# Mutating a minibinder against a bacterial L,D-TPase domain

The target was a bacterial L,D-TPase catalytic domain-containing protein.

Target sequence: MRCALGKGGVIASADKREGDLRSPLGMWPVRYVWYRPDRLPVPETVLPVKALSPDDGWCDDVESDLYNLPIKRPFVGSHETLWRDDHVYDLIVVLGHNDDPPVKGLGSAIFLHLAREDYSGTEGCVALSLDHLRELLKTADAETYIEIVV

Starting minibinder sequence: MVKVRAGKATPDIRLLFKLIRLLRKMGKMVREAEKLGVMPPEEGLRKGEKVLKEGYEKLSPEVKRVFREEYEAMRREMRRQIRRLRRRLRRAQ

Folding the sequences together gives this model.
Amino acid sequence: MRCALGKGGVIASADKREGDLRSPLGMWPVRYVWYRPDRLPVPETVLPVKALSPDDGWCDDVESDLYNLPIKRPFVGSHETLWRDDHVYDLIVVLGHNDDPPVKGLGSAIFLHLAREDYSGTEGCVALSLDHLRELLKTADAETYIEIVV
Amino acid sequence: MVKVRAGKATPDIRLLFKLIRLLRKMGKMVREAEKLGVMPPEEGLRKGEKVLKEGYEKLSPEVKRVFREEYEAMRREMRRQIRRLRRRLRRAQ
Repeated sequence: MRCALGKGGVIASADKREGDLRSPLGMWPVRYVWYRPDRLPVPETVLPVKALSPDDGWCDDVESDLYNLPIKRPFVGSHETLWRDDHVYDLIVVLGHNDDPPVKGLGSAIFLHLAREDYSGTEGCVALSLDHLRELLKTADAETYIEIVV
Repeated sequence: MVKVRAGKATPDIRLLFKLIRLLRKMGKMVREAEKLGVMPPEEGLRKGEKVLKEGYEKLSPEVKRVFREEYEAMRREMRRQIRRLRRRLRRAQ
């Protein structure tokens, strides 16, 4: 399926590090979904779904015990804001990359999310069209994984 | 020619995910021991390693390659943590 990947390309999972702008090769379970309730209807999926709030963030601070976990803003430490002005995080699928538990510095915030119109590269996530992501979510369940391969 | 695709876990891939979870739990054990300034339970790590090796042999060749990559990454991290801990304990005692 058409997608955008990290601006730096792909990388072997073993070599992935925070900030390398690369998408990790491998098999990544799908975990749960965030959506913008002000912009989209509730996603059609059996996966757990959370509505984004303006104070939702994601910790990417390599020194934090909350590294690669969702957090609420304000937050002391480096983090992404999930409630964005653009549309790329209107629909987010959280992947099982460097989680359960996270290892500090080995990568964070590797999601499926929406592609920009020009499919420009991401910071490591996998970006899909709204139609493709909706179709994925309709069939995805707890046994579903995303595979990134050469 | 990078491809992104969705799949459903087969028994083989379920075993992969279970082994990765065990591996990550072992990493957490080492991390918590480092935070507490004590050596991790080495027999527990050896037993976990045995379970990983036994599970690995049941995986298909394609899935074995995926597991090896995750294993080597976590092993390097655990080794670094144990080396730091040993240096710290020598200085403190």

All structures and binding outcomes here were computed from models of the complex, not measured.

## Step 1: A6V

The modeled complex suggested that A6V, versus the starting design, left binding about the same. Ala6, in the binder's first strand, had only grazed the target's Met1, Leu136, Tyr145 and Ile146. The larger valine, a good strand residue, settled against Leu136. However, the binder's Val4 lost its packing with the target's Ile148, and its Ala9 with Glu143, which may have canceled the gain. The starting sequence remained the working design.

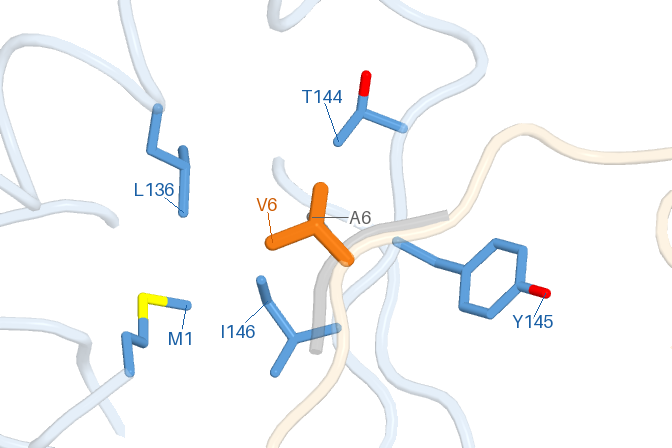
A6V near the target's Leu136, Tyr145 and Ile146, with the old side chain in gray, the new one in orange and target residues in blue. In every panel, a dashed line is a polar contact in that particular model; only those that persist from model to model count as bonds in the text.

## Step 2: A6V, R31E and Q81R

When it came to A6V, R31E and Q81R together, predicted binding got better. Val6 again rested on the target's Leu136. In the binder's first helix, Arg31 had held a positive charge beside the target's positive Lys104. Glu31 kept the packing, removed the repulsion and hydrogen-bonded to that lysine's backbone. In the third helix, Gln81 had made no lasting contact, whereas Arg81 reached the same backbone.

Since A6V alone had been neutral, the changes around Lys104 were the likelier source of the gain, although this step could not separate them. All three mutations entered the working design.

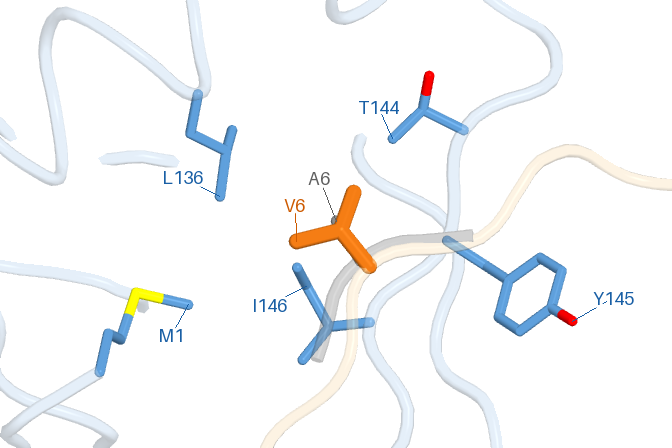
A6V beside the target's Met1, Leu136, Tyr145 and Ile146.

## Step 3: K8I, E31D and R76Q

For K8I, E31D and R76Q, the predicted consequence was far worse binding. No reliable complex emerged, so only the old contacts offered clues. The binder's Lys8 had formed a salt bridge with the target's Asp141 and hydrogen bonds with Thr144 and the Thr139 backbone, none of which an isoleucine side chain can supply. Asp31 had less reach than glutamate toward the target's Lys104, while the binder's Arg76 had only brushed Asp15. Losing Lys8 was a plausible but unproven cause, and the mutations were dropped.

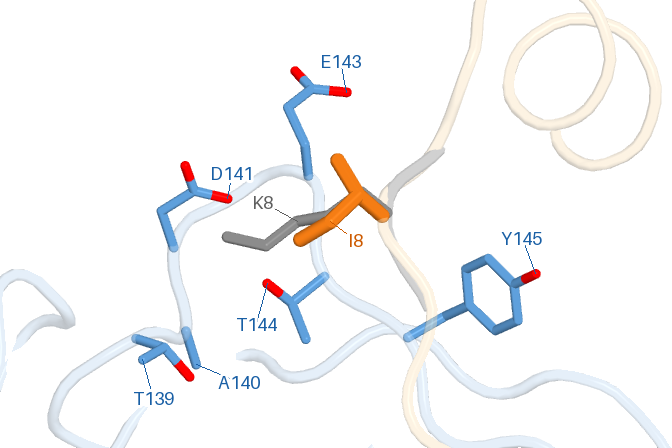
K8I with the target's Thr139, Asp141 and Thr144.

## Step 4: I13T, F17A and K25E

Basically, I13T, F17A and K25E pushed predicted binding far downward, again leaving no trustworthy model of the complex. Ile13 and Phe17, a turn apart on the binder's first helix, had both covered the target's Met27 and Tyr145, with Phe17 also reaching Pro29. Smaller side chains probably stripped this hydrophobic patch of its cover. The binder's Lys25 had lain against the target's Pro101, so a glutamate there may also have sat poorly near Asp99 and Asp100. None was kept.

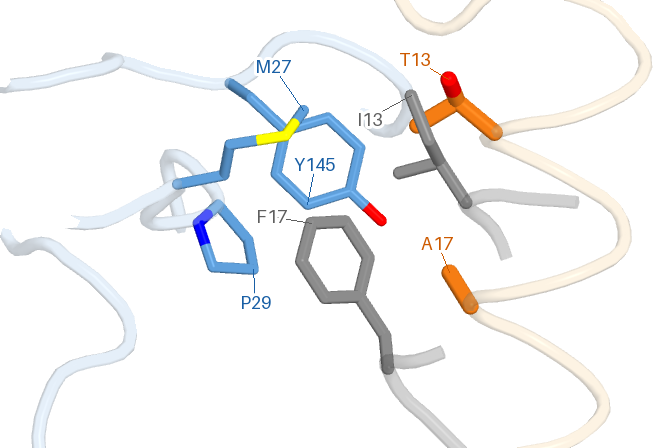
I13T and F17A with the target's Met27, Pro29 and Tyr145.

## Step 5: E31A

Due to E31A, the predicted interaction was undermined. Alanine kept neither the packing nor the backbone hydrogen bond that the binder's Glu31 had made with the target's Lys104, and the binder's Arg81 let go of that backbone too. New hydrogen bonds from the binder's Arg24 to the target's Asn98 and Pro101 evidently did not compensate. This single mutation suggested that Glu31 did useful work beyond removing a positive charge, and glutamate stayed.

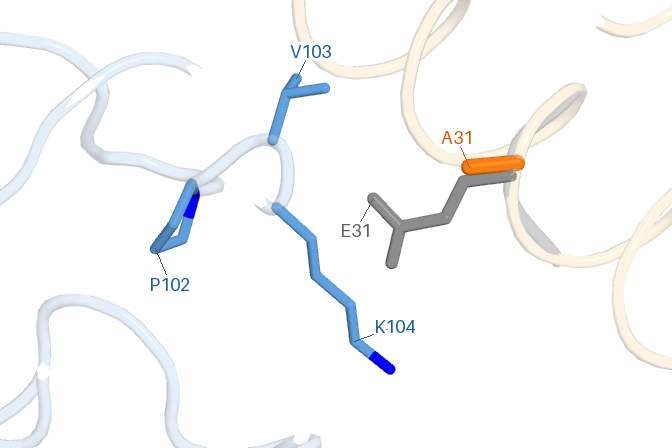
E31A near the target's Pro102, Val103 and Lys104.

## Step 6: I20M

The models suggested that I20M tightened binding relative to the working design. Neither isoleucine nor methionine at this first-helix position touched the target consistently, so direct contacts did not explain the gain. Nearby, the binder's Arg21 gained a hydrogen bond to the target's Asp100 backbone, and its Arg24 gained packing and a backbone hydrogen bond at Pro101. Methionine may have let the helix sit better against this loop. It was carried forward.

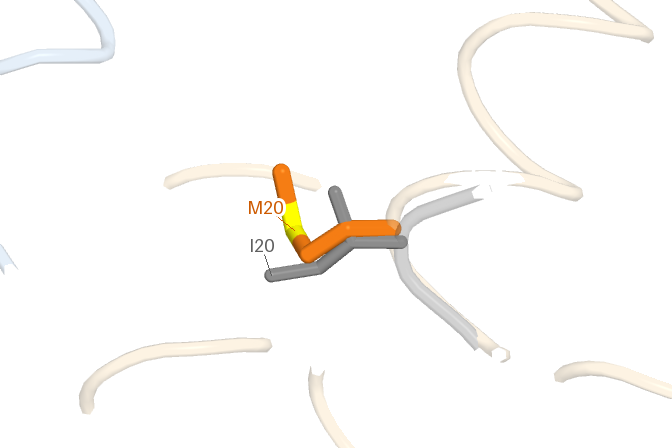
I20M, with no target residue close enough to be drawn.

## Step 7: R88K

As for R88K, predicted binding stayed about where it was. Position 88, late in the binder's third helix, made no persistent contact with the target as either arginine or lysine. The swap also preserved the charge, so there was little reason to expect an effect. The working design was unchanged.

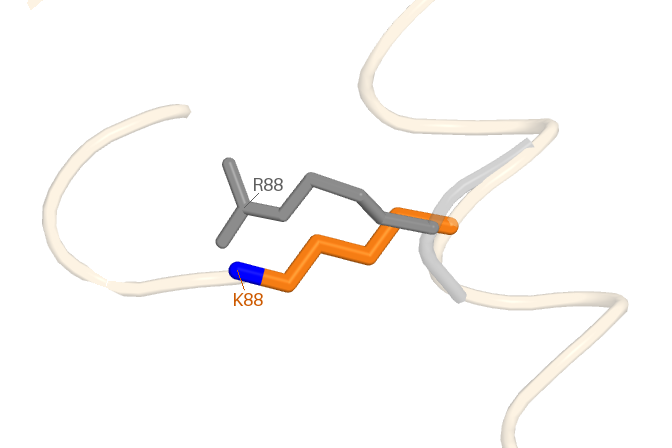
R88K, with no target residue within drawing range.

## Step 8: G7S

With G7S, predicted binding held roughly level. The binder's Gly7 paired with the target's Tyr145 through a backbone hydrogen bond, as neighboring strands do in a sheet. Serine kept that bond and added packing against the tyrosine, while the binder's Ala9 and Val66 gained contact with the target's Tyr145 and Met27, respectively. The position evidently had room for a side chain, but these additions brought no clear benefit, and serine was not adopted.

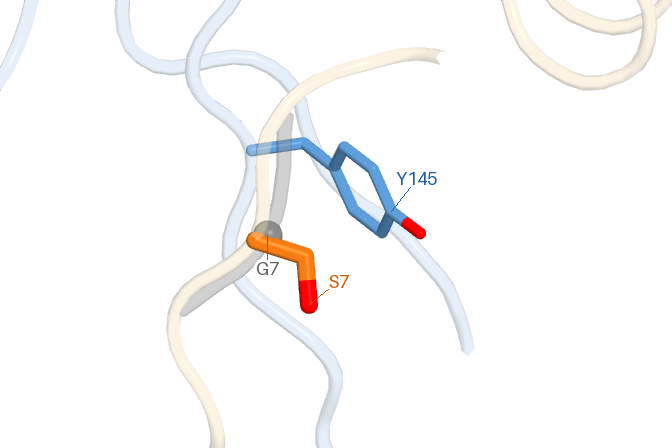
G7S next to the target's Tyr145.

## Step 9: I13V, G37I and A73G

Taken together, I13V, G37I and A73G drove predicted binding sharply down. The binder's Val13 still met the target's Met27 and Tyr145, though with a smaller side chain. Ile37 replaced a loop glycine that had made no regular contact, and pressed against the target's Gly26 and Met27. Gly73, in the third helix, gave up alanine's packing on the target's Ala14.

The binder's Arg24 also lost its salt bridge to the target's Asp99, and its Arg21 lost the bond to the Asp100 backbone. A branched residue may have strained the binder's loop and shifted the helix, but the blame could not be assigned. The set was discarded.

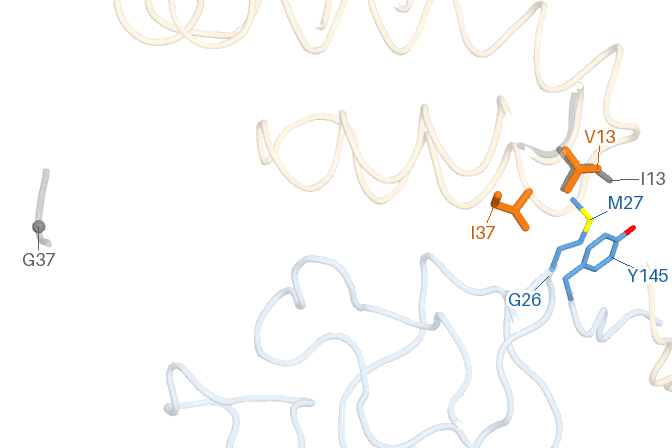
I13V and G37I with the target's Gly26, Met27 and Tyr145.

## Step 10: I13V, G27I and R88K

I13V, G27I and R88K were predicted to weaken the interaction. Val13 again kept isoleucine's partners, and Lys88 stayed clear of the target. In the binder's first helix, Gly27 had just skimmed the target's Val103. Ile27 packed against it, while the binder's Glu77 lost contact with the target's Leu106.

Because R88K alone had been neutral, suspicion fell on crowding at position 27 or thinner packing at 13. I13V had now appeared in two unfavorable sets, though never alone. Nothing was carried forward.

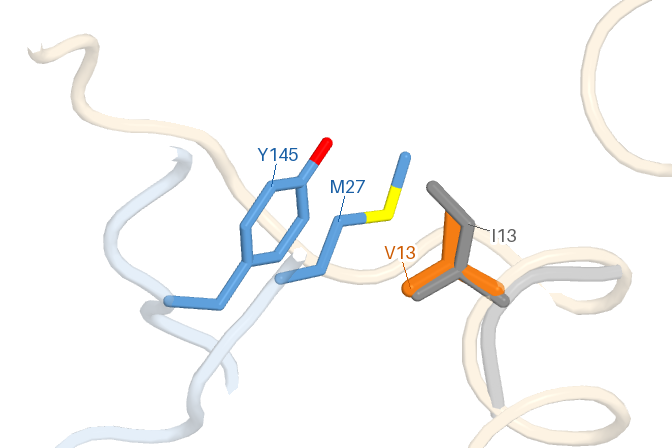
I13V against the target's Met27 and Tyr145.

## Step 11: R24A, E31I and R81L

The modeled complex indicated that R24A, E31I and R81L loosened binding. The binder's Arg24 had lain across the target's Asn98, Pro101 and Val103, with a salt bridge to Asp99 and hydrogen bonds to the loop's backbone. Alanine retained only the Pro101 packing. Ile31 and Leu81 both lost their predecessors' bonds to the target's Lys104 backbone, leaving Ile31 faintly touching Val103. Exposed backbone needs polar partners, so these nonpolar replacements probably suited the loop poorly, consistent with E31A. They were set aside.

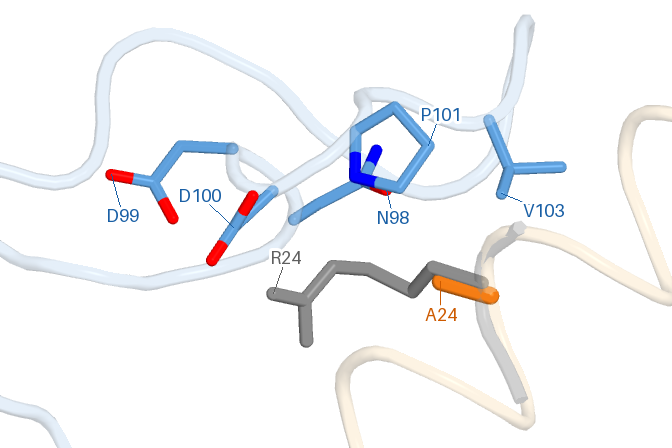
R24A beside the target's Asn98, Asp99, Asp100, Pro101 and Val103.

## Step 12: R5H, F17Y and R21E

In the case of R5H, F17Y and R21E, predicted binding got much worse, and the binder could not be placed reliably. Its Arg5 had formed a salt bridge with the target's Glu147, which the shorter, mostly neutral histidine was unlikely to keep. Tyr17 added a hydroxyl where phenylalanine had met the target's Met27, Pro29 and Tyr145. Glu21 put a negative charge where arginine had paired with the target's Asp100. Any of these could have contributed, and the working design stood.

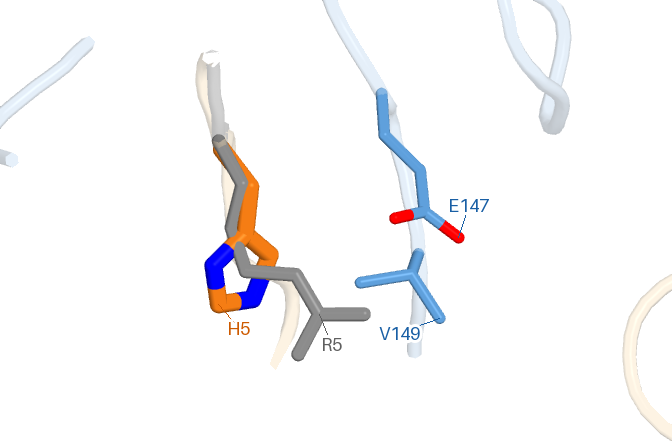
R5H with the target's Glu147 and Val149.

## Step 13: G7R, A73G and R88K

The predicted result of G7R, A73G and R88K was improved binding. The binder's Arg7 preserved the backbone pairing with the target's Tyr145, lay along that residue and formed a salt bridge with Glu147. Gly73 retained only a faint touch on the target's Ala14, while the binder's Arg76 gained a salt bridge to Asp15. Lys88 remained out of contact.

Serine at position 7 had packed on Tyr145 without benefit, and R88K alone had been neutral. The new salt bridges were therefore the likeliest explanation, although neither G7R nor A73G was tested alone. All three mutations joined the working design.

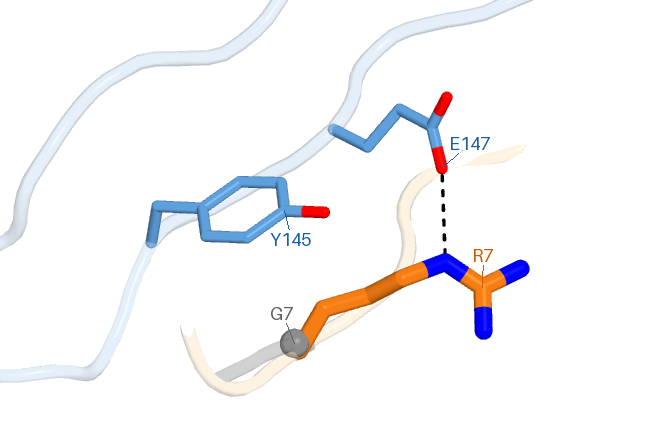
G7R alongside the target's Tyr145 and Glu147.

## Step 14: K3L, I13M and R24N

Overall, K3L, I13M and R24N moved predicted binding almost nowhere. The binder's Leu3 kept its backbone bond to the target's Val149 and added packing there, and Met13 covered the target's Met27 and Tyr145 as isoleucine had. Asn24 gave up the salt bridge with the target's Asp99 but hydrogen-bonded to Asn98 and the Pro101 backbone. It also removed a positive charge from beside the target's Arg31. Gains and losses may have balanced, and the set was not adopted.

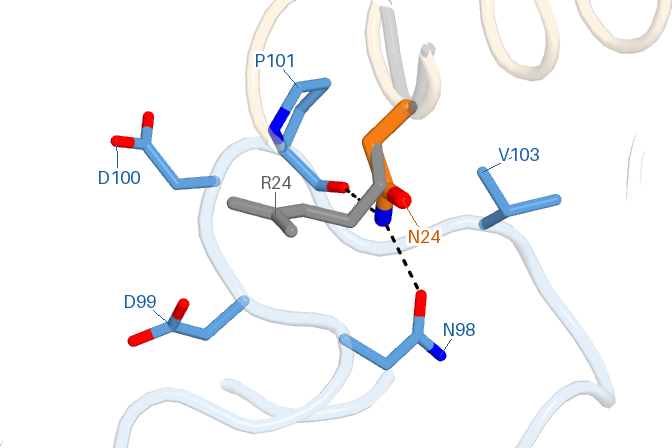
R24N near the target's Asn98, Asp99, Pro101 and Val103.

## Step 15: M1I, V4N and K28E

Owing to M1I, V4N and K28E, the predicted interaction was severely undermined. The binder's first residue hardly met the target before or after. Its Val4 had nestled against the target's Cys3 and Val126, whereas Asn4 made only glancing contacts in this largely nonpolar site. Glu28 still touched the target's Pro101 but lost lysine's hydrogen bond to the Pro102 backbone. An amide in a greasy site and an acid near an aspartate-bearing loop were both plausible causes. The mutations were dropped.

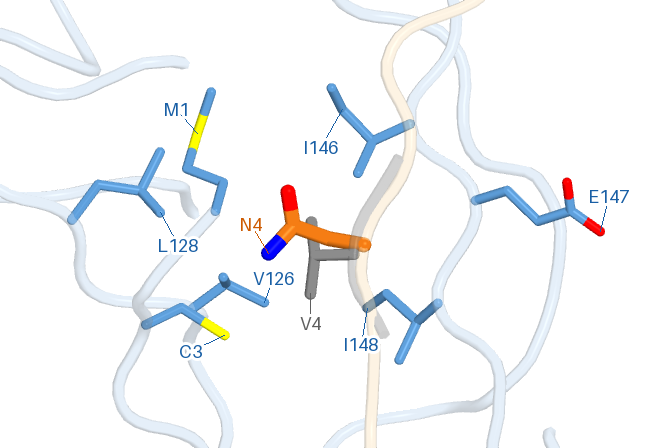
V4N among the target's Cys3, Val126, Leu128, Ile146 and Ile148.

## The resulting design

The best design came from step 13 and carried A6V, G7R, I20M, R31E, A73G, Q81R and R88K. It was predicted to bind far better than the starting design, with a confidently modeled interface.

Final sequence: MVKVRVRKATPDIRLLFKLMRLLRKMGKMVEEAEKLGVMPPEEGLRKGEKVLKEGYEKLSPEVKRVFREEYEGMRREMRRRIRRLRRKLRRAQ

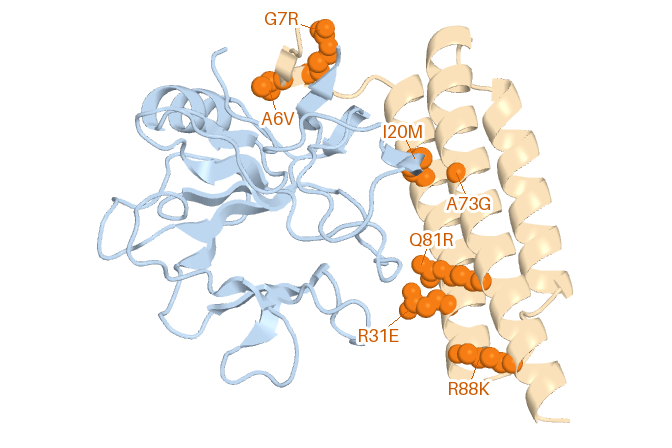
The final complex, with the target in pale blue, the binder in pale orange and side chains that differ from the start as orange spheres.

## What this target wants from a binder

The predictions favored a binder strand paired with the target's backbone from Glu143 to Val149. Along it, they favored hydrophobic Val4 against the target's Cys3 and Val126, and long positive side chains at binder positions 7 and 8 for Glu147 and Asp141. On the first helix, substantial nonpolar residues at 13 and 17 covered the target's Met27, Pro29 and Tyr145.

The target's loop from Asn98 to Lys104 appeared to want polar partners: the binder's Arg21, Arg24 and Lys28 toward its acidic and proline-rich stretch, and Glu31 and Arg81 at Lys104. Met20 helped without direct contact.

The models argued against alanine at binder position 31. Less certainly, because these mutations came in groups, they disfavored shrinking 13 or 17, a polar residue at 4, losing Lys8, acids at 21, 25 or 28, and bulk at 27 or 37. Extra packing alone did not reliably improve predicted binding.